# Tuning a minibinder against a Flavobacteriales RNA 2',3'-cyclic phosphodiesterase

The target is an RNA 2',3'-cyclic phosphodiesterase from Flavobacteriales, possibly a single domain of the full protein.

Target sequence: MSLYFIAVVPHKGLRQKARVFSKDFAERFNSVKSFENFPHITIIKPFHFDENQEKILVESFSLMNLKCTPFEVFLKNFGCFPNKEKPVIFIKPVNSTELQHLYDEVQPLMKFHSYAKIHPHLTVAYKDLSPENFQKAWQEYQTKTFEDSFMVDKICLFKHENKKWNLLKIKYLG

The starting design, a 68-residue minibinder: MYRLTRLDVGALLAAFTPDEINRKFKRSKITEDENGDVVVETGDKEVAEKTRRAADRQFGPAARRERQ

Predicted starting complex, target first:
């Protein structure tokens, strides 16, 4: 069994801007996992699949007949998931309708999880953000400003290997 | 024996859950044809029929036949 997920990945310029924040969490709030990863918005949460059958996964991903065309995502300021043990801080997508529509098309064709309304987010700290450091950071990030946008013109399939998420396949919209 | 070609293979994860795929194709051959397209073989008629219906829903029956 190997681990995979499907996500939208912003262009390099926006990724560099987002990494400023994940670097800040690594340096000041002892939360490094987001900085060790890359900026993304998840469409299909991590799922297990037999790597001996990976060709089925890749072919199914590549051939999805999606009606979605490229669309713009607008990001504004920060949000959180204040989970008691593993809180999350993220950059907020303010328009989620197109991301939900993209999920609504992909999920029935890639039935790894039960259907659920998605809560799109571009994570800057998670997993190793302690509740104490979450409280300290959120005091600042709750009012911190950030605005940008990017075009979603593709989705990406990732495979977890050697403690890293490696790009396995790109599918372009439109 | 039933042969699932490119568009049928592309519909497997719409037709079946990942656990079902792992069980149903544990002994199946996953190969490539002369054009490099993925081919999956199964002895299970219901698997083949369900997959082909899913491919027809996703791609349309005409597209599936024209792919031949």

The site centers on the target helix carrying K55, I56, L57, E59, S60 and L63. Around it lie F49 on a strand, the loop residues Q53 and N65, and the stretch from P108 to K111. All structures and binding effects described here are computed, and none is measured. Each variant is built on the working design, the best so far, and compared with it.

## V38L

Binder V38, on strand 2, rests against target E59. Lengthening it to leucine is computed to be unfavorable. The variant has no reliable pose, but a β-branched valine suits a strand, and the space beside E59 may not accommodate more.

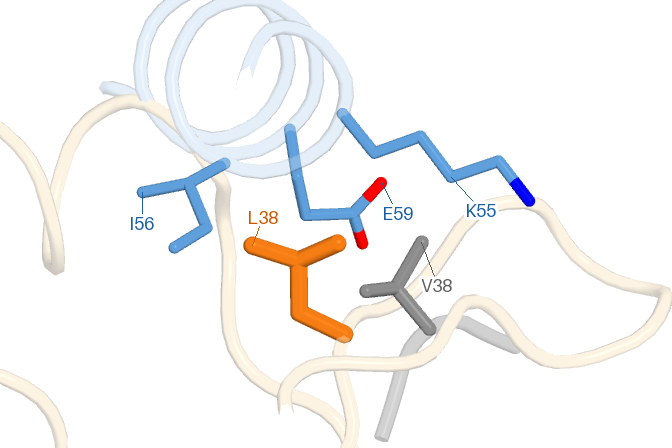
V38L laid onto the earlier pose near target K55, I56 and E59, with the old side chain gray, the new one orange and target residues blue. Throughout, dashed lines are the polar contacts of just the one model drawn; the description keeps to bonds found in a majority of the models.

## F25N+I30W

The backbone of binder loop residue F25 hydrogen-bonds to target Q53, while I30 on strand 1 packs against Q53, K55 and I56. With both mutated, predicted binding is reduced and the placement becomes uncertain. Losing the phenyl ring or crowding in a tryptophan could each be responsible.

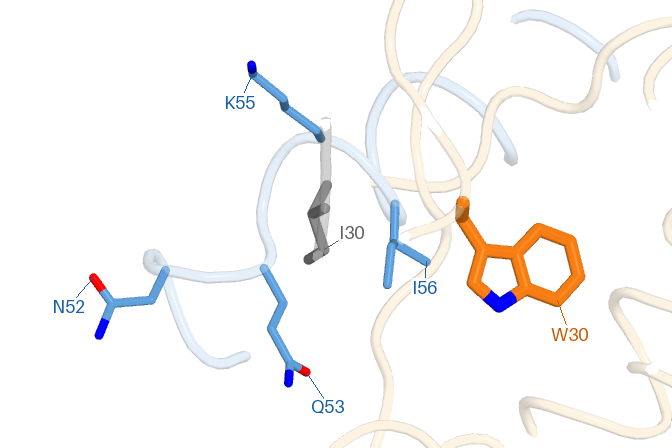
I30W laid onto the earlier pose, with target N52, Q53, K55 and I56.

## E32P+Q58E

Binder E32, on strand 1, forms a salt bridge with target K55. Q58, on helix 3, hydrogen-bonds with target N65 and touches L109. The predicted effect of the pair is negative, and no dependable pose emerges. Proline removes the charge and may distort the strand, while glutamate lacks glutamine's side-chain hydrogen-bond donor. Either could matter.

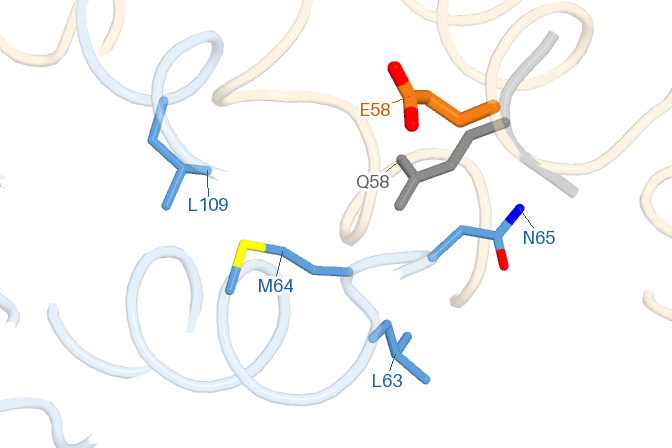
Q58E with target L63, M64, N65 and L109.

## F16Y+F59Y

Binder F16 sits in a loop without steady target contact, and F59 on helix 3 lies against target L63 and N65. With a hydroxyl added to each ring, the modelled interface improves, and both mutations enter the working design.

Y59 retains the packing and adds a hydrogen bond to the L63 backbone, and binder P18 now reaches target K111. Y16 still has no lasting contact. The new bond is a plausible explanation, although neither mutation is tested alone.

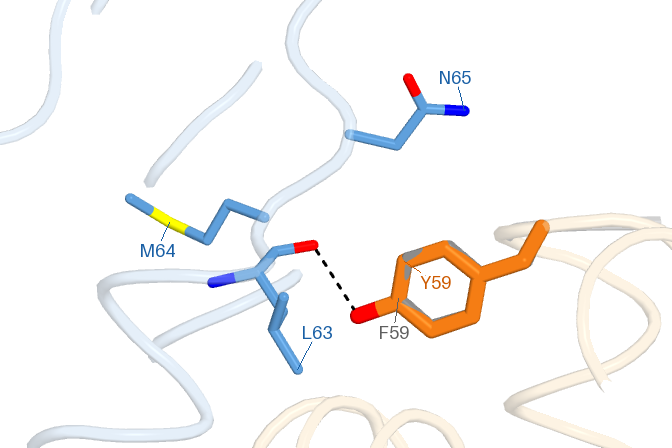
F59Y with target L63, M64 and N65.

## A14L+P18A

Binder A14, on helix 1, touches target L109 and hydrogen-bonds through its backbone to K111. P18, on helix 2, packs against target F49, K111 and F112. Mutating both sharply reduces predicted binding and leaves the pose unresolved. Leucine may be too bulky, or alanine may give up proline's packing and rigidity.

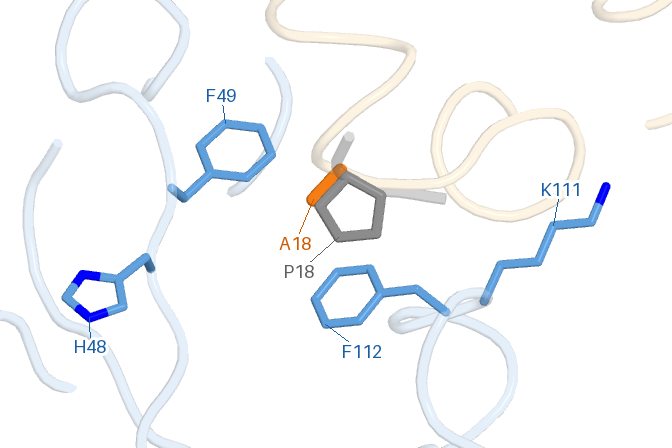
P18A with target H48, F49, K111 and F112.

## R6Y

Binder R6, on helix 1, lies against target L63, and in the starting design it also pairs with E59. Tyrosine here is computed to be strongly unfavorable. There is no trustworthy pose to inspect, but a rigid, neutral ring probably substitutes poorly for a flexible cation near an acidic residue.

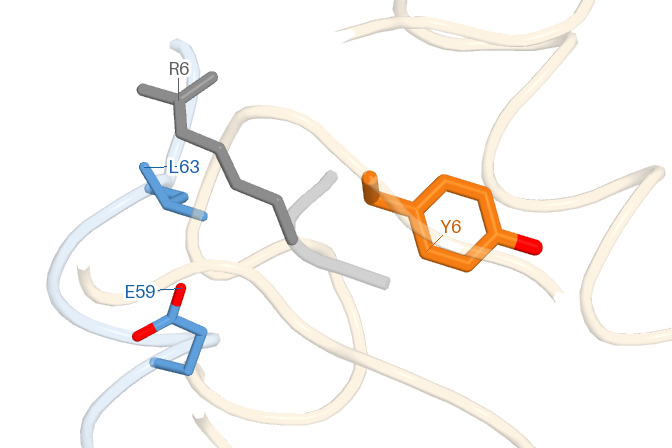
R6Y laid onto the earlier pose, with target E59 and L63.

## Q58L

Binder Q58 hydrogen-bonds with target N65 through both side chain and backbone, and packs on N65 and L109. With leucine, the modelled interface deteriorates badly and the binder has no clear placement. Neither leucine nor the earlier glutamate can donate a side-chain hydrogen bond to the N65 backbone, which suggests that the amide matters.

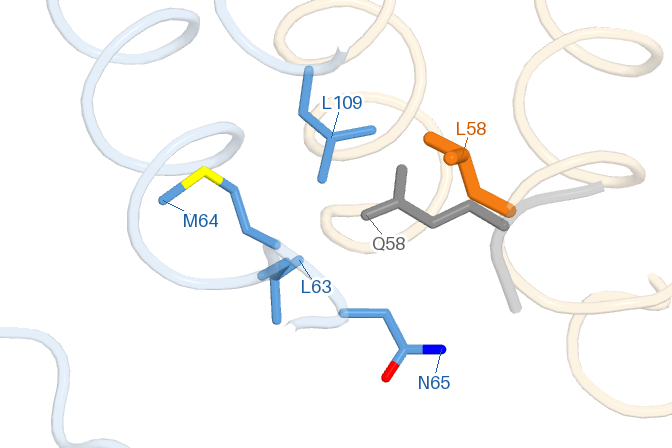
Q58L laid onto the earlier pose, with target L63, M64, N65 and L109.

## N22G

Binder N22, on helix 2, only grazes target M1, F49, D50 and Q53. Removing its side chain has a positive predicted effect, and the glycine is carried forward.

G22 merely brushes Q53, but the contacts shift elsewhere. Binder L13 packs on F49, and L13 and A14 form backbone-to-backbone hydrogen bonds with target K111 and L109, respectively. The L13 contact with F112 disappears, as do the A14 and P18 contacts with K111. Trimming a marginal side chain may let helix 1 seat better.

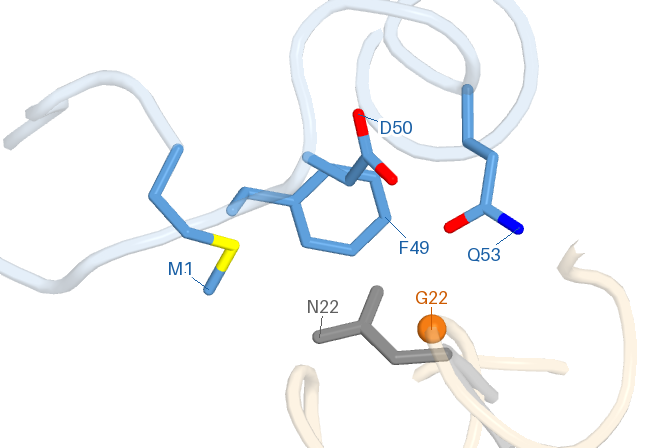
N22G with target M1, F49, D50 and Q53.

## L13D

Binder L13 reaches from helix 1 to target F49, L57 and S60, and its backbone bonds to that of K111. Predicted binding is greatly reduced with aspartate, and no convincing pose remains. The likely cost is placing a short, charged side chain on a largely hydrophobic patch.

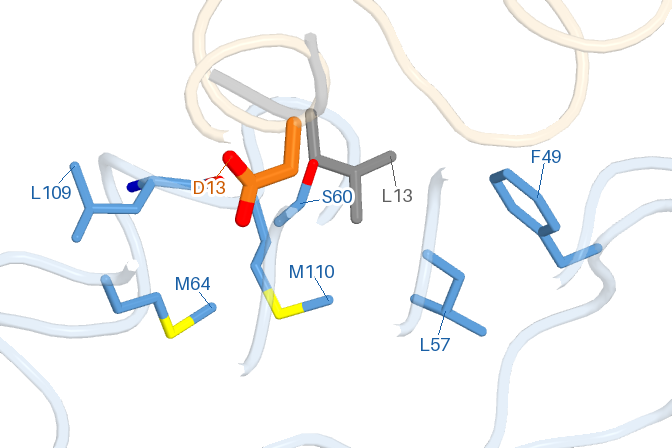
L13D laid onto the earlier pose, with target F49, L57, S60, M64, L109 and M110.

## G10A

The backbone of binder G10, on helix 1, hydrogen-bonds to target S60. Adding a methyl group is computed to be unfavorable. A10 keeps that bond and picks up L63, but binder A14 loses its backbone bond with target L109. Although alanine usually favors a helix, here it may nudge this one out of position.

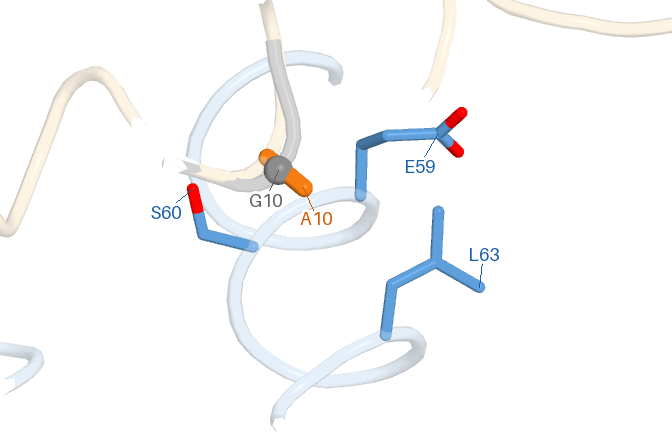
G10A with target E59, S60 and L63.

## V38E

Binder V38 now packs against both K55 and E59 of the target. With glutamate, the predicted effect is strongly negative and the pose is undetermined. Repulsion from E59 could contribute, but neutral leucine also scores as a loss, so the shared problem may be replacing a compact, β-branched side chain.

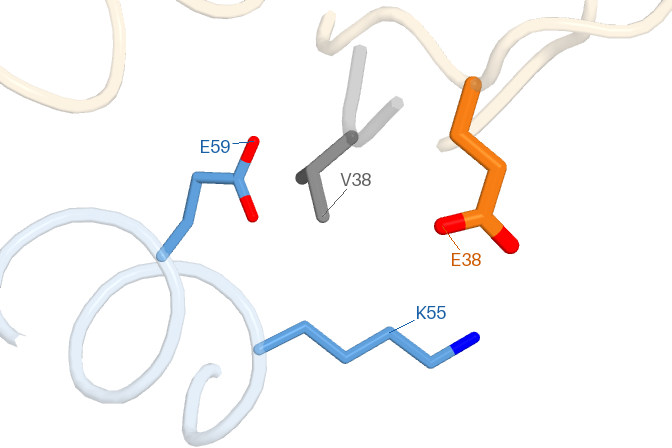
V38E laid onto the earlier pose, with target K55 and E59.

## D8E

Binder D8, on helix 1, makes no persistent contact with the target. When it becomes glutamate, the modelled interface improves substantially, and the mutation joins the working design.

E8 also stays clear of the target. Binder I21 and F25 gain packing on target I56, while V9 loses it and I21 gives up a backbone hydrogen bond to Q53. The effect appears indirect, perhaps because glutamate suits a helix better than aspartate does.

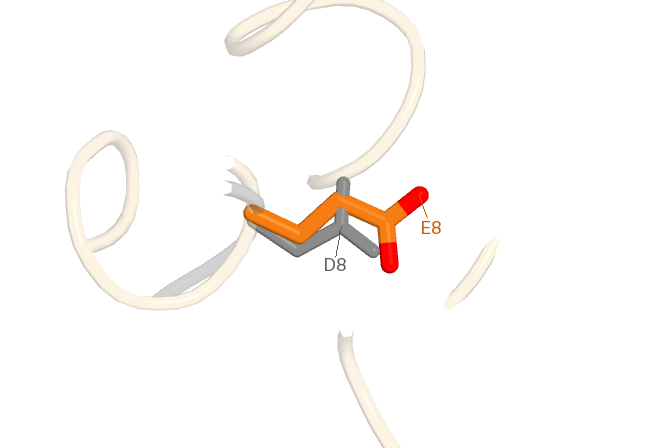
D8E, with no target residue close enough to be drawn.

## P18Y

Binder P18, on helix 2, now rests on target F49 and F112. Replacing it with tyrosine greatly reduces predicted binding. Y18 touches F47 and F49 instead, while binder A14 loses its packing on L109 and I21 its packing on I56. Both substitutions tried here remove proline's compact, rigid ring, which may help position the neighboring contacts.

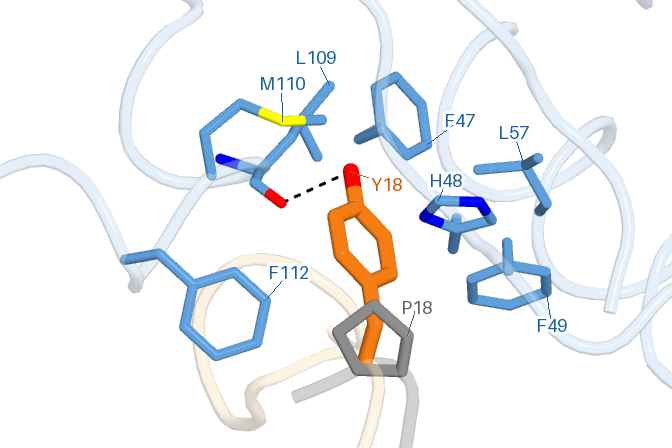
P18Y with target F47, H48, F49, L57, L109, M110 and F112.

## A14L

Binder A14 both packs on target L109 and bonds to its backbone. Leucine, this time on its own, is computed to be highly unfavorable.

L14 still touches L109, but the backbone bond is gone. Binder L7 gains L63, whereas F25 loses I56 and Q58 loses its bond to the N65 backbone. The extra bulk seems to lever the binder out of place, and may have contributed in A14L+P18A too.

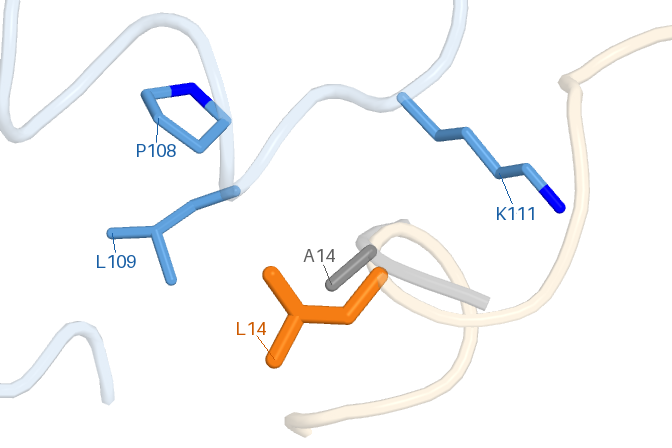
A14L with target P108, L109 and K111.

## D37E+K50E

Binder D37, on strand 2, sits near the like-charged target E59, and K50 on helix 3 is similarly close to target K111. With glutamate at both positions, predicted binding is improved, and the working design takes on both.

E37 remains near E59, while E50 has no steady target contact. Relief of the lysine–lysine repulsion is a reasonable interpretation, but the two contributions cannot be separated.

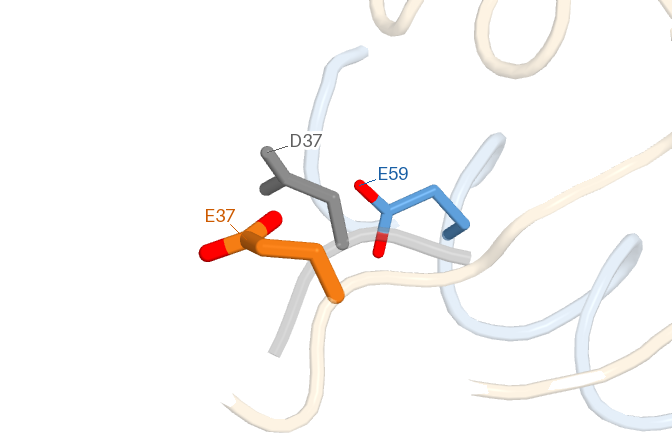
D37E with target E59.

## T17E

Binder T17, in the loop between helices 1 and 2, touches target K111. The modelled interface deteriorates markedly with glutamate. E17 packs on K111 without forming a salt bridge, and binder F25 loses its bond to Q53 and Q58 its packing on N65. The local contacts do not explain this, though threonine may be capping helix 2.

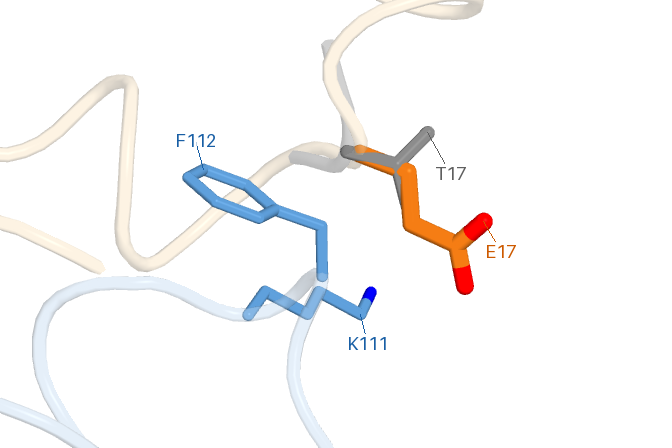
T17E with target K111 and F112.

## R27K+E32V

Binder loop residue R27 leans on target N52, and E32 both packs and forms a salt bridge with K55. Together, these mutations have a negative predicted effect.

K27 makes no stable contact, and V32 retains only the packing. Binder I21 regains its backbone bond to Q53, but F25 loses I56. The missing salt bridge is one candidate cause, and the lost N52 contact is another.

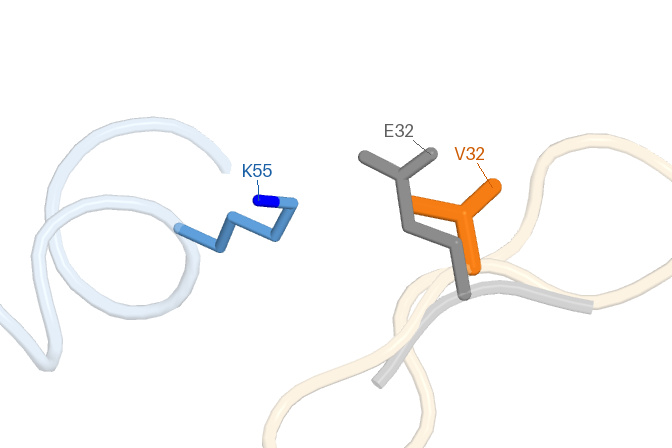
E32V with target K55.

## A15R+E32N

The backbone of binder A15, on helix 1, hydrogen-bonds to target K111, while E32 pairs with K55. Predicted binding is severely reduced by this combination, with no well-defined pose. Arginine brings bulk and positive charge toward K111, and asparagine cannot form the salt bridge. Every variant that replaces E32 fares worse, but each also carries another mutation.

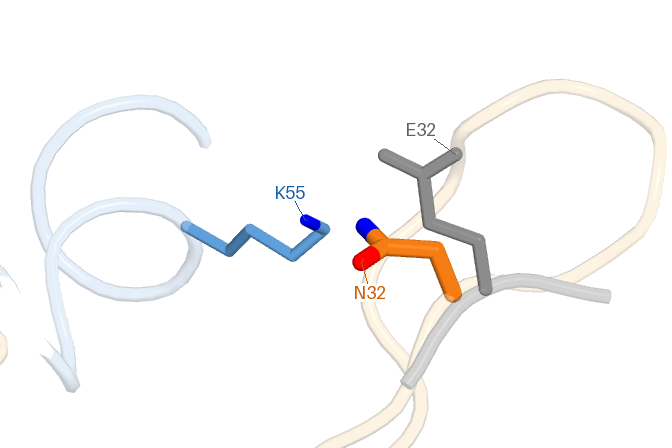
E32N laid onto the earlier pose, with target K55.

## What this target wants from a binder

The best design carries D8E+F16Y+N22G+D37E+K50E+F59Y. Its predicted binding is greatly improved over the start, and its interface is modelled with confidence.

Final sequence: MYRLTRLEVGALLAAYTPDEIGRKFKRSKITEDENGEVVVETGDKEVAEETRRAADRQYGPAARRERQ

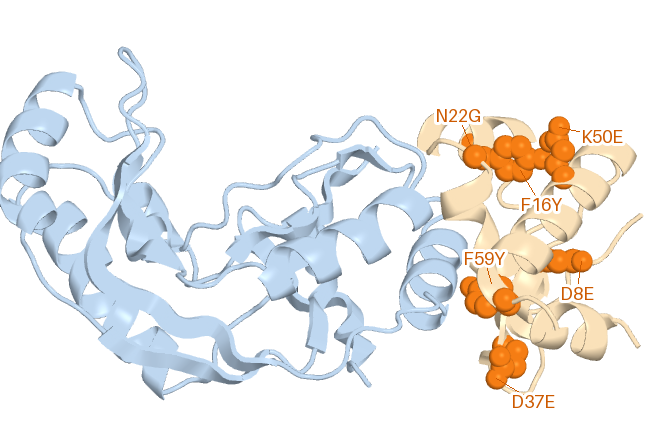
The final complex, with the target pale blue, the binder pale orange and side chains that differ from the start as orange spheres.

The predictions favor a hydrophobic center with close backbone contacts around it. Binder L13 covers target F49, L57 and M110, while L12, I21, F25, I30 and V40 gather around target I56. Binder positions 10 and 14 do best with glycine and alanine, probably so that helix 1 can approach S60 and L109. Compact P18 and V38 are also preferred, as is glycine at 22.

Around this center, the models favor binder Q58 as an amide partner for target N65, and a flexible arginine at 6 beside L63. With less certainty, since the mutations come in pairs, they favor Y59 bonding to the L63 backbone, E32 opposite K55, and glutamate over lysine at 50. Residues outside the interface deserve attention too, as the large predicted gain from D8E shows.

The changes to avoid are a charge at binder position 13, added bulk at 10, 14, 18 or 38, and loss of the Q58 amide. A nearby opposite charge does not guarantee a gain either, as T17E illustrates. In these models, a new local contact seldom makes up for disturbing the backbone hydrogen bonds.